Researcher: The target is a transcriptional regulator from an unclassified Streptomyces, possibly just one domain of it.

Target sequence: MNATLASLDAPLRVLRIFAAEFPHLPAPCVRVTTIWPDRLELAFHDDLAAFESWREALDIAPESVSHDVQNGGRTHRLETEVDHAGARLKLVGYTRIPTVDDARSWVGAAS

Starting nanobody, numbered sequentially along the chain: EVQLVESGGGLVQTGGSLRLSCTASGSISSFVLMGWYRQVPGTQYELVAGILLEYPKSYEDSVKGRFTISRDNAKNTLYLQMNSLKPEDTGMYYCAGYSERRRSYSWGQGTQVTVSS

Predicted complex (target, then binder):
């Protein structure tokens, strides 16, 4: 079945509700796609504090958050997915953290 | 700049337990990743346990089931509970935290853990 713009109604409606309800929260990178037409994705890059602010505002249990590490240990991903007001909401946070080996220039505390 | 100070190391017999503490001069909530690292002289630093925000997620294979990392933001402290200690756990233990805002690690001075046979 070929998606029309109407098939994206649920995520677009939820996003508009969030814009009205949470104008003070950090702005996410928003993704809506025909591949998953019911999904609203809110993504945060190098700002996991923003991820947490949204998780708390949406009353999503911390136990539902999964953690994965990618890119040789240098990229951490947190994600959770819940049903919200007729959409499938995905909250995802990425942070790039150098490994200890990468950060050799400040290993001055070890003496 | 936020300073980290470790405490709770010492000499303990095989099978014993220790609880390491790491206290920050500023808020530990400023660190997105915190962890405990150890070094035996002549070796590289080894991540023992790490925690991302409030999600305790990673342990070095040899300590799984014996060590527990935890974070108490109200007490501004990161902990490492070490049970069933073995001589190979001997080393200098360091607390570290990574700040997204500073884009850098902060390290403590270390606390010695020595496990006698």
């Amino acid at each position: 079945m070929n998606a029309t713009l109407a098939s994206l109604d649920a995520p677009l409606r939820v996003l508009r509700i969030f814009a009205a309800e949470f104008p003070h929260l950090p702005a996410p990178c928003v993704r809506v796609t025909t591949i998953w037409p019911d999904r609203l994705e809110l993504a945060f890059h190098d700002d996991l504090a923003a991820f947490e602010s949204w998780r708390e505002a949406l009353d999503i249990a911390p136990e539902s958050v999964s953690h994965d590490v990618q890119n040789g240990g240098r990229t951490h991903r947190l994600e959770t997915e819940v049903d919200h007001a007729g959409a499938r909401l995905k909250l995802v946070g990425y942070t790039r953290i150098p490994t200890v080996d990468d950060a050799r220039s400040w290993v001055g505390a070890a003496s | 700049e936020v300073q980290l100070v470790e405490s709770g190391g010492g000499l303990v017999q095989t099978g014993g337990s220790l609880r390491l503490s790491c206290t920050a001069s500023g808020s530990i909530s400023s660190f997105v990743l915190m962890g405990w690292y150890r070094q035996v002289p002549g070796t590289q630093y080894e991540l023992v346990a790490g925690i991302l925000l409030e999600y305790p997620k990673s342990y070095e294979d040899s300590v799984k089931g014996r060590f527990t990392i935890s974070r108490d933001n109200a007490k501004n402290t990161l902990y490492l509970q070490m049970n069933s200690l073995k001589p190979e756990d001997t080393g200098m233990y360091y607390c570290a935290g990574y700040s997204e805002r500073r884009r850098s690690y902060s390290w403590g001075q270390g606390t010695q853990v020595t496990v006698s046979s």

Modeller: All structures and shifts in binding here are computed predictions, not measurements.

Researcher: Tell me whether changing the binder's valine 32 to arginine, glutamate 100 to asparagine and tyrosine 105 to arginine improves or worsens predicted binding.

Modeller: It worsens it greatly, leaving no reliable pose. Originally, Val32 in CDR1 only grazes the target, while in CDR3, Glu100 hydrogen-bonds to the target's Thr95 and the backbone of Asp47 and Leu48, and Tyr105 lies against its Ile97 and Pro98. Disturbing those CDR3 contacts may be costly, but no single change can be blamed. The starting design remains our template.

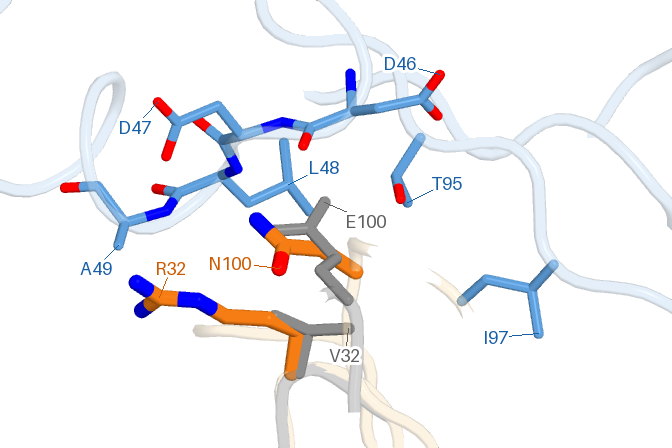
Valine 32 to arginine and glutamate 100 to asparagine, overlaid on the earlier pose near target Asp47, Leu48 and Thr95, with old side chains gray, new ones orange and target residues blue. Throughout, dashed lines are the polar contacts of just the one model drawn; only those that persist from model to model count as bonds in the text.

Researcher: Should I expect tyrosine 105 to tryptophan to boost binding?

Modeller: No, expect about the same, so the template stays. The larger ring still covers the target's Ile97 and Pro98, but loses Ala103 and a hydrogen bond to the Pro98 backbone. Binder Tyr98 gains a bond to the target's Arg96 backbone, which may compensate.

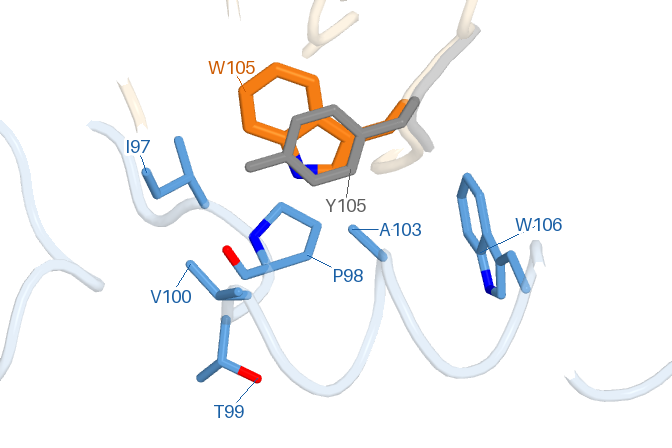
Tyrosine 105 to tryptophan, with target Ile97, Pro98 and Ala103.

Researcher: Is the variant with leucine 52 to arginine, leucine 53 to glutamate and tyrosine 55 to arginine predicted to bind less well than the template?

Modeller: Yes, far less well, with no dependable pose. In the template, these CDR2 residues cover the target's Leu48, Pro62, Val65 and Leu78. Three charges probably suit that greasy surface poorly.

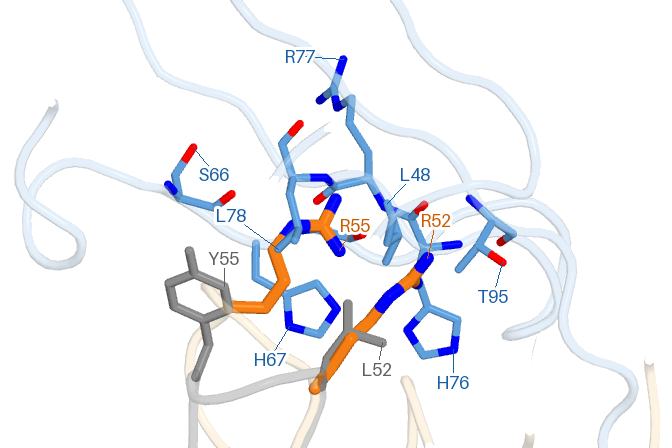
Leucine 52 and tyrosine 55 to arginine, overlaid on the earlier pose near target Leu48, His67, His76 and Leu78.

Researcher: Do leucine 33 to isoleucine, leucine 53 to phenylalanine and serine 106 to threonine leave predicted binding better or worse?

Modeller: Worse, and the binder cannot be placed with confidence. In the template, Leu33 in CDR1 touches the target's His76 and Ile97, Leu53 touches its Leu48 and Glu52, and Ser106 in CDR3 has no stable partner. Altered shapes may spoil the fit, but the contacts don't reveal which matters.

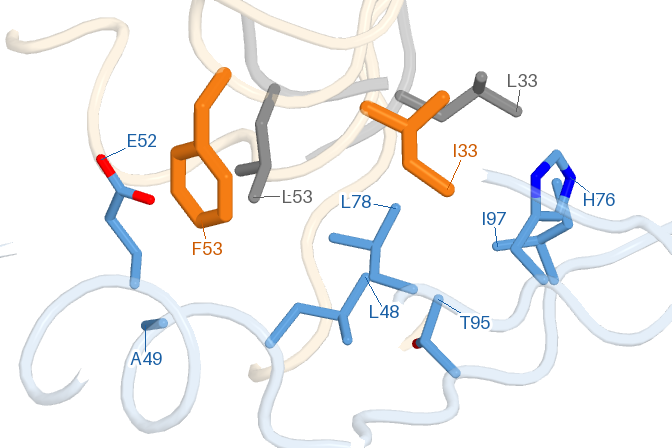
Leucine 33 to isoleucine and leucine 53 to phenylalanine, with target Leu48, Glu52, His76 and Ile97.

Researcher: Should I expect a boost from leucine 52 to methionine?

Modeller: No, predicted binding holds level, and we keep leucine. Methionine retains the target's His67, His76 and Leu78 but releases Leu48, which binder Val32 picks up. Another sizeable nonpolar side chain apparently serves as well here.

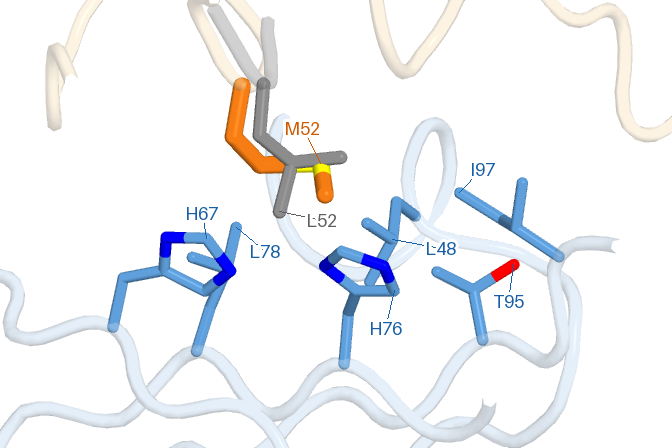
Leucine 52 to methionine, with target Leu48, His67, His76 and Leu78.

Researcher: Does the tyrosine 98 to serine variant bind less well in the model?

Modeller: Yes, much less well, and no convincing pose emerges. This CDR3 tyrosine rests on the target's Ile97 and Pro98. Serine is small and polar, so it probably leaves that nonpolar patch uncovered.

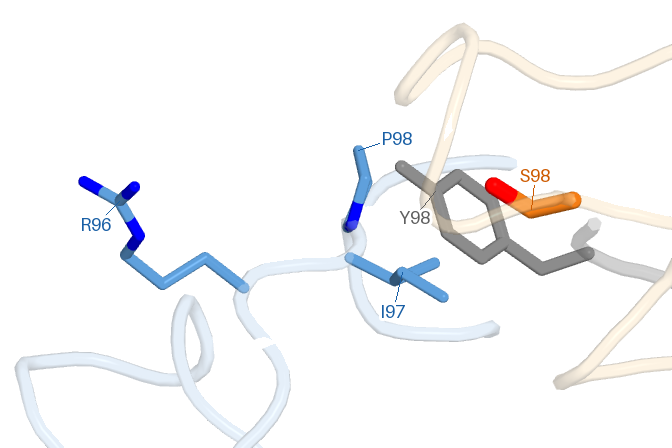
Tyrosine 98 to serine, with target Arg96, Ile97 and Pro98.

Researcher: Tell me whether tyrosine 55 to aspartate helps or hurts predicted binding.

Modeller: It hurts badly, leaving the pose uncertain. Tyrosine hydrogen-bonds to the target's Glu52 and sits against its Pro62, Val65 and Leu78. Aspartate gives up the ring and would bring a negative charge near Glu52, both plausible penalties.

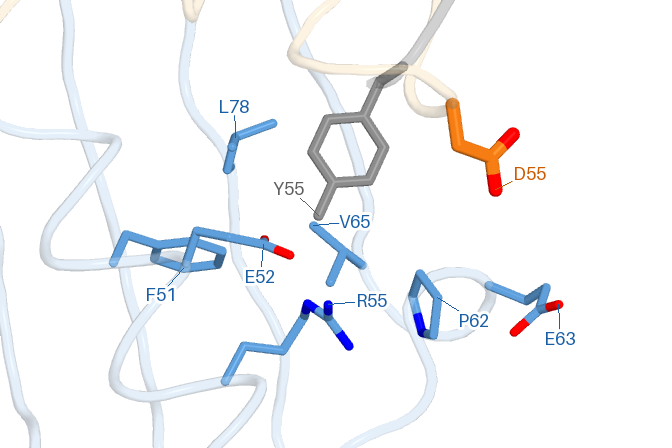
Tyrosine 55 to aspartate, with target Glu52, Pro62, Val65 and Leu78.

Researcher: Should I expect tyrosine 98 to tryptophan to strengthen binding?

Modeller: Yes, a gain is predicted, and this becomes the template. Tryptophan meets the same target residues, Ile97 and Pro98, while binder Tyr105 adds contacts with the target's Thr99 and Val100. Given the serine result, broad aromatic coverage seems to suit this patch.

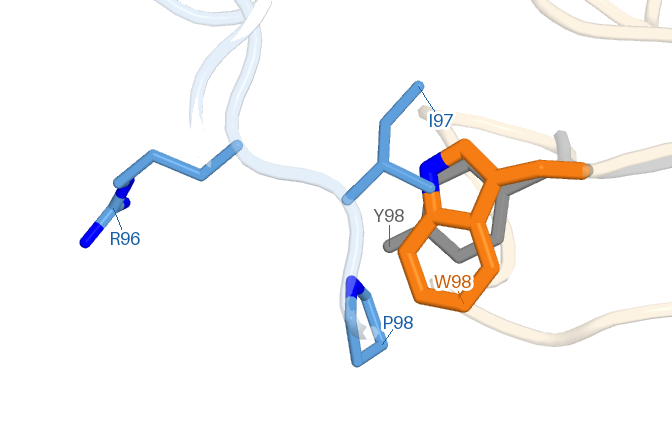
Tyrosine 98 to tryptophan, with target Arg96, Ile97 and Pro98.

Researcher: With leucine 33 to alanine, tyrosine 55 to arginine and tyrosine 105 to phenylalanine, is binding predicted to be weaker than the new template's?

Modeller: Yes, far weaker, without a trustworthy pose. Alanine offers less surface to the target's His76 and Ile97, arginine replaces a ring that now hydrogen-bonds to its Glu52 and Arg55, and phenylalanine removes a hydroxyl near its Pro98. Any of these could contribute.

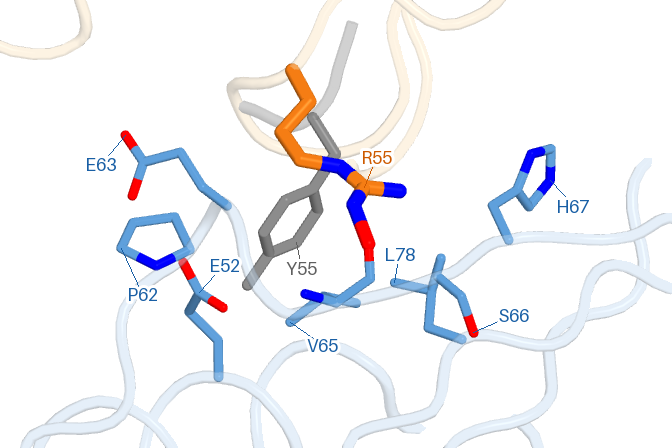
Tyrosine 55 to arginine, with target Glu52, Pro62, Val65 and Leu78.

Researcher: Tell me whether glutamate 54 to arginine, proline 56 to isoleucine and tyrosine 105 to tryptophan leave predicted binding better or worse.

Modeller: Far better, and all three enter the template. In CDR2, neither Glu54 nor Pro56 has a lasting target contact. Arg54 forms a salt bridge with the target's Glu56, despite its Arg55 nearby, and Ile56 settles against its His67 and Leu78. Trp105 keeps the bond to the target's Pro98 backbone and trades packing along Pro98, Thr99, Val100 and Ala103 for Ile97. Since tryptophan alone makes little difference on the starting design, I suspect the CDR2 pair, though neither is tested separately.

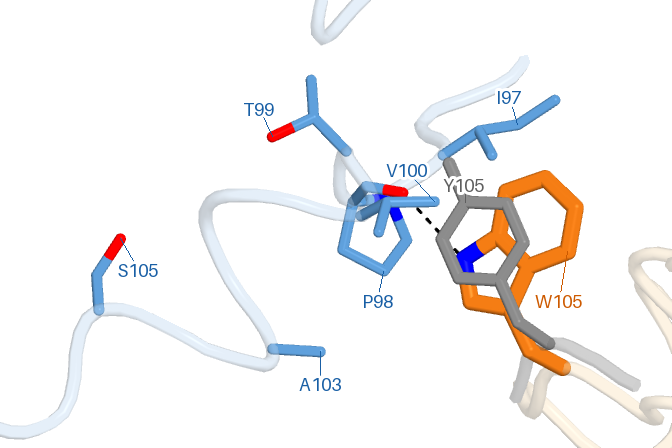
Tyrosine 105 to tryptophan, with target Ile97, Pro98, Val100 and Ala103.

Researcher: Should I expect tyrosine 55 to asparagine to improve on that?

Modeller: No, expect a steep decline. Tyrosine hydrogen-bonds to the target's Glu52 and Arg55 and also touches its Pro62 and Val65, whereas asparagine keeps only Pro62. Binder Leu52 loses the target's Leu48 and His76 too. A short polar group apparently cannot span this site.

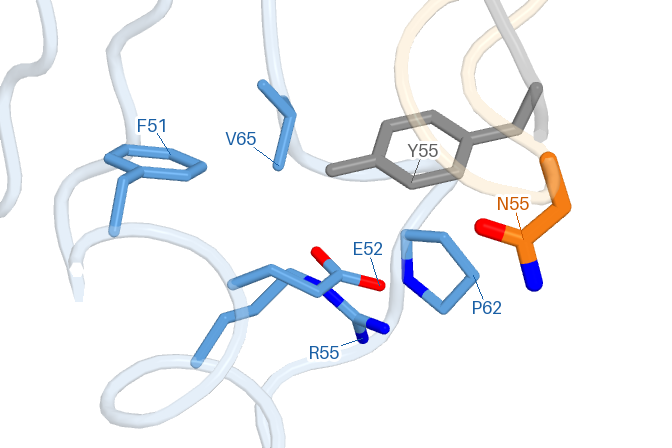
Tyrosine 55 to asparagine, with target Glu52, Arg55, Pro62 and Val65.

Researcher: Is the tyrosine 55 to isoleucine variant predicted to bind less well than the template?

Modeller: Yes, by a wide margin. Isoleucine still touches the target's Glu52, Pro62 and Val65, but loses Arg55 and both hydrogen bonds. Nonpolar contact alone seems unable to replace a ring with a polar tip.

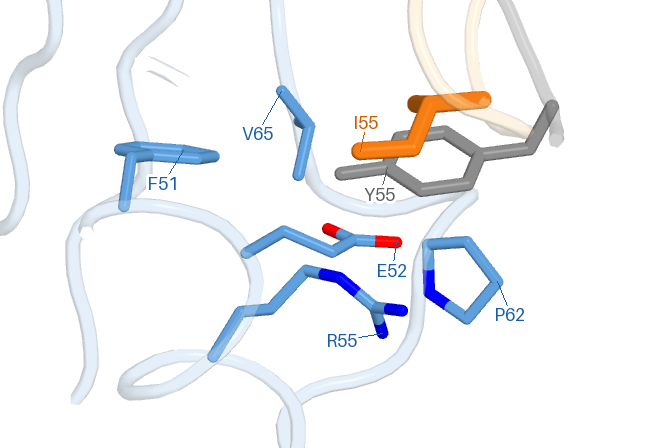
Tyrosine 55 to isoleucine, with target Glu52, Arg55, Pro62 and Val65.

Researcher: Does glutamate 100 to lysine make predicted binding better or worse?

Modeller: Much worse. Lysine gains a salt bridge with the target's Asp46 and removes the like-charge pairing with Asp47. But it forfeits glutamate's hydrogen bonds to the target's Thr95 and the backbone of Asp47 and Leu48. Lysine cannot accept such bonds, and they appear to matter more than matching the loop's charge.

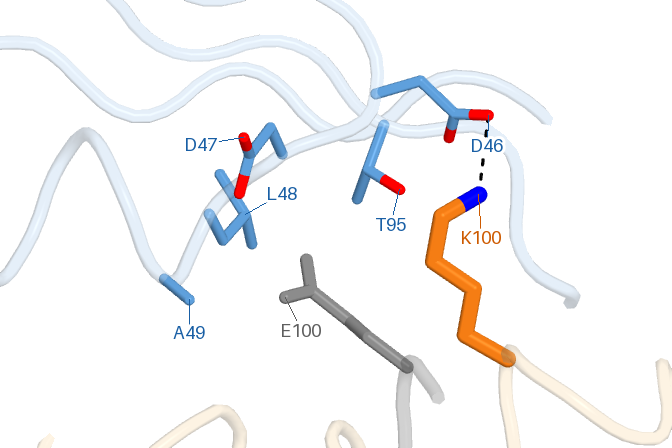
Glutamate 100 to lysine, with target Asp46, Asp47, Leu48 and Thr95.

Researcher: Should I expect leucine 33 to isoleucine, on its own, to boost binding?

Modeller: No, expect little difference, so leucine stays. The pose shifts, and the side chain exchanges the target's Ile97 for its His76 and Trp106. Binder Tyr37 swaps the target's Val100 for Arg104, and binder Trp105 loses its backbone bond. Gains and losses seem to cancel.

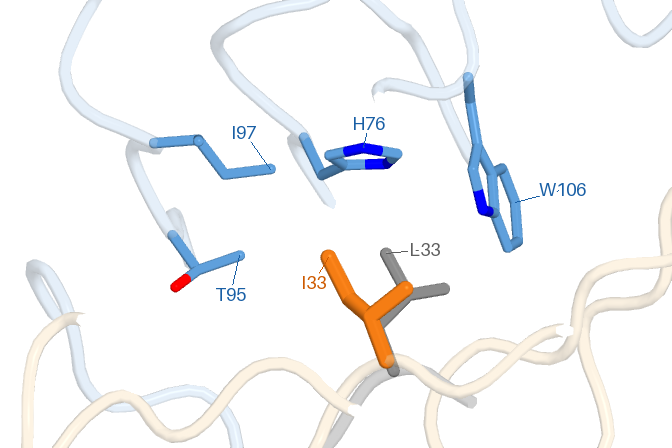
Leucine 33 to isoleucine, with target His76, Ile97 and Trp106.

Researcher: Does the leucine 52 to serine variant bind less well in the model?

Modeller: Yes, far less well, with no credible pose. Leucine nestles among the target's Leu48, His67, His76 and Leu78. Methionine is tolerated there, so serine probably lacks the necessary nonpolar bulk.

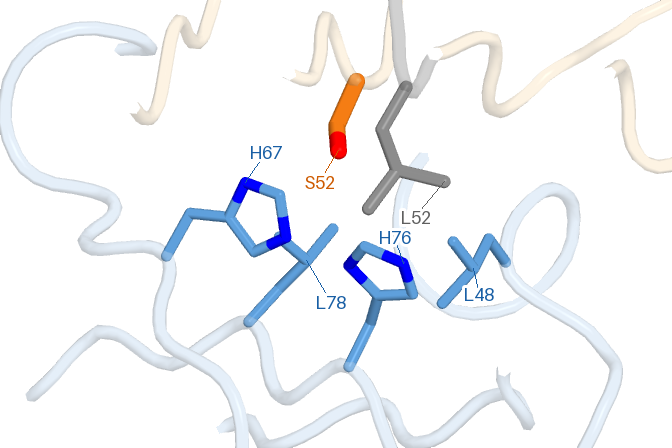
Leucine 52 to serine, with target Leu48, His67, His76 and Leu78.

Researcher: Tell me whether leucine 52 to valine, tyrosine 55 to leucine and tryptophan 105 to tyrosine raise or lower predicted binding.

Modeller: They lower it, and the pose moves. Val52 keeps the target's His67 and Leu78 but loses Leu48 and His76. Leu55 preserves tyrosine's packing partners without its hydrogen bonds, and Tyr105 touches the target's Ile97 without bonding to its Pro98 backbone. The drop is milder than with isoleucine at 55, perhaps because leucine still reaches the target's Arg55, but the effects cannot be separated.

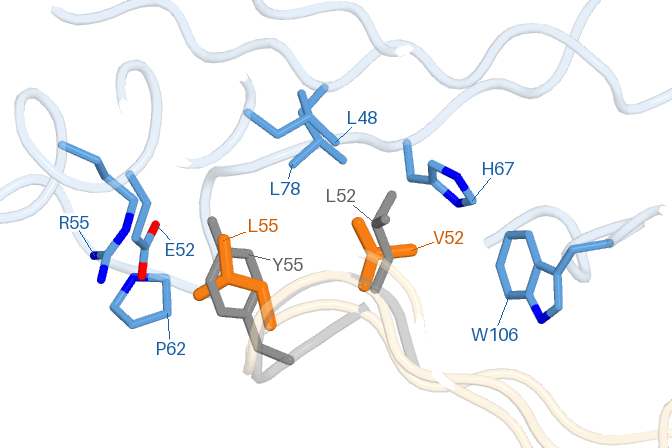
Leucine 52 to valine and tyrosine 55 to leucine, with target Leu48, Glu52, Arg55, His67 and Leu78.

Researcher: Which design comes out best overall?

Modeller: The one carrying glutamate 54 to arginine, proline 56 to isoleucine, tyrosine 98 to tryptophan and tyrosine 105 to tryptophan. It is predicted to bind far better than the start, with moderate confidence in its interface.

Final sequence: EVQLVESGGGLVQTGGSLRLSCTASGSISSFVLMGWYRQVPGTQYELVAGILLRYIKSYEDSVKGRFTISRDNAKNTLYLQMNSLKPEDTGMYYCAGWSERRRSWSWGQGTQVTVSS

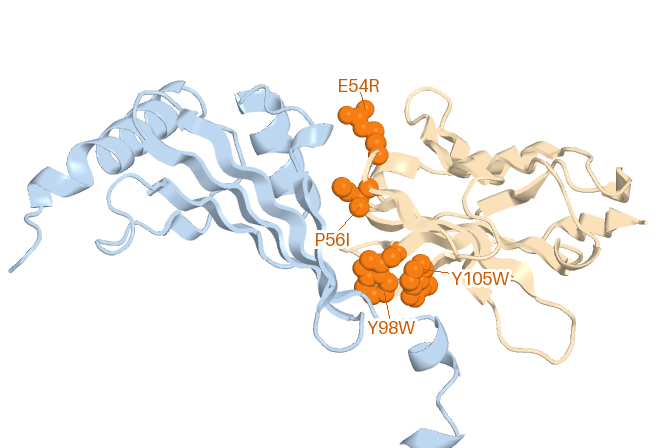
The whole final complex, with the target pale blue, the binder pale orange and side chains differing from the start as orange spheres.

Researcher: What does this target want from a binder?

Modeller: In CDR2, the predictions favor leucine or methionine at 52, against the target's His67, His76 and Leu78, and tyrosine at 55, combining packing with hydrogen bonds to its Glu52 and Arg55. They also favor arginine at 54, facing the target's Glu56, and isoleucine at 56, though that evidence comes from a combined change.

In CDR3, they favor a large aromatic at 98, preferably tryptophan, over the target's Ile97 and Pro98, with tryptophan or tyrosine alongside at 105. Position 100 does best with glutamate, accepting hydrogen bonds despite its acidic neighbors on the target. In CDR1, position 33 takes leucine or isoleucine.

The predictions argue against small polar residues at binder positions 52 and 98, against giving up Tyr55, and against trading Glu100's hydrogen bonds for a salt bridge.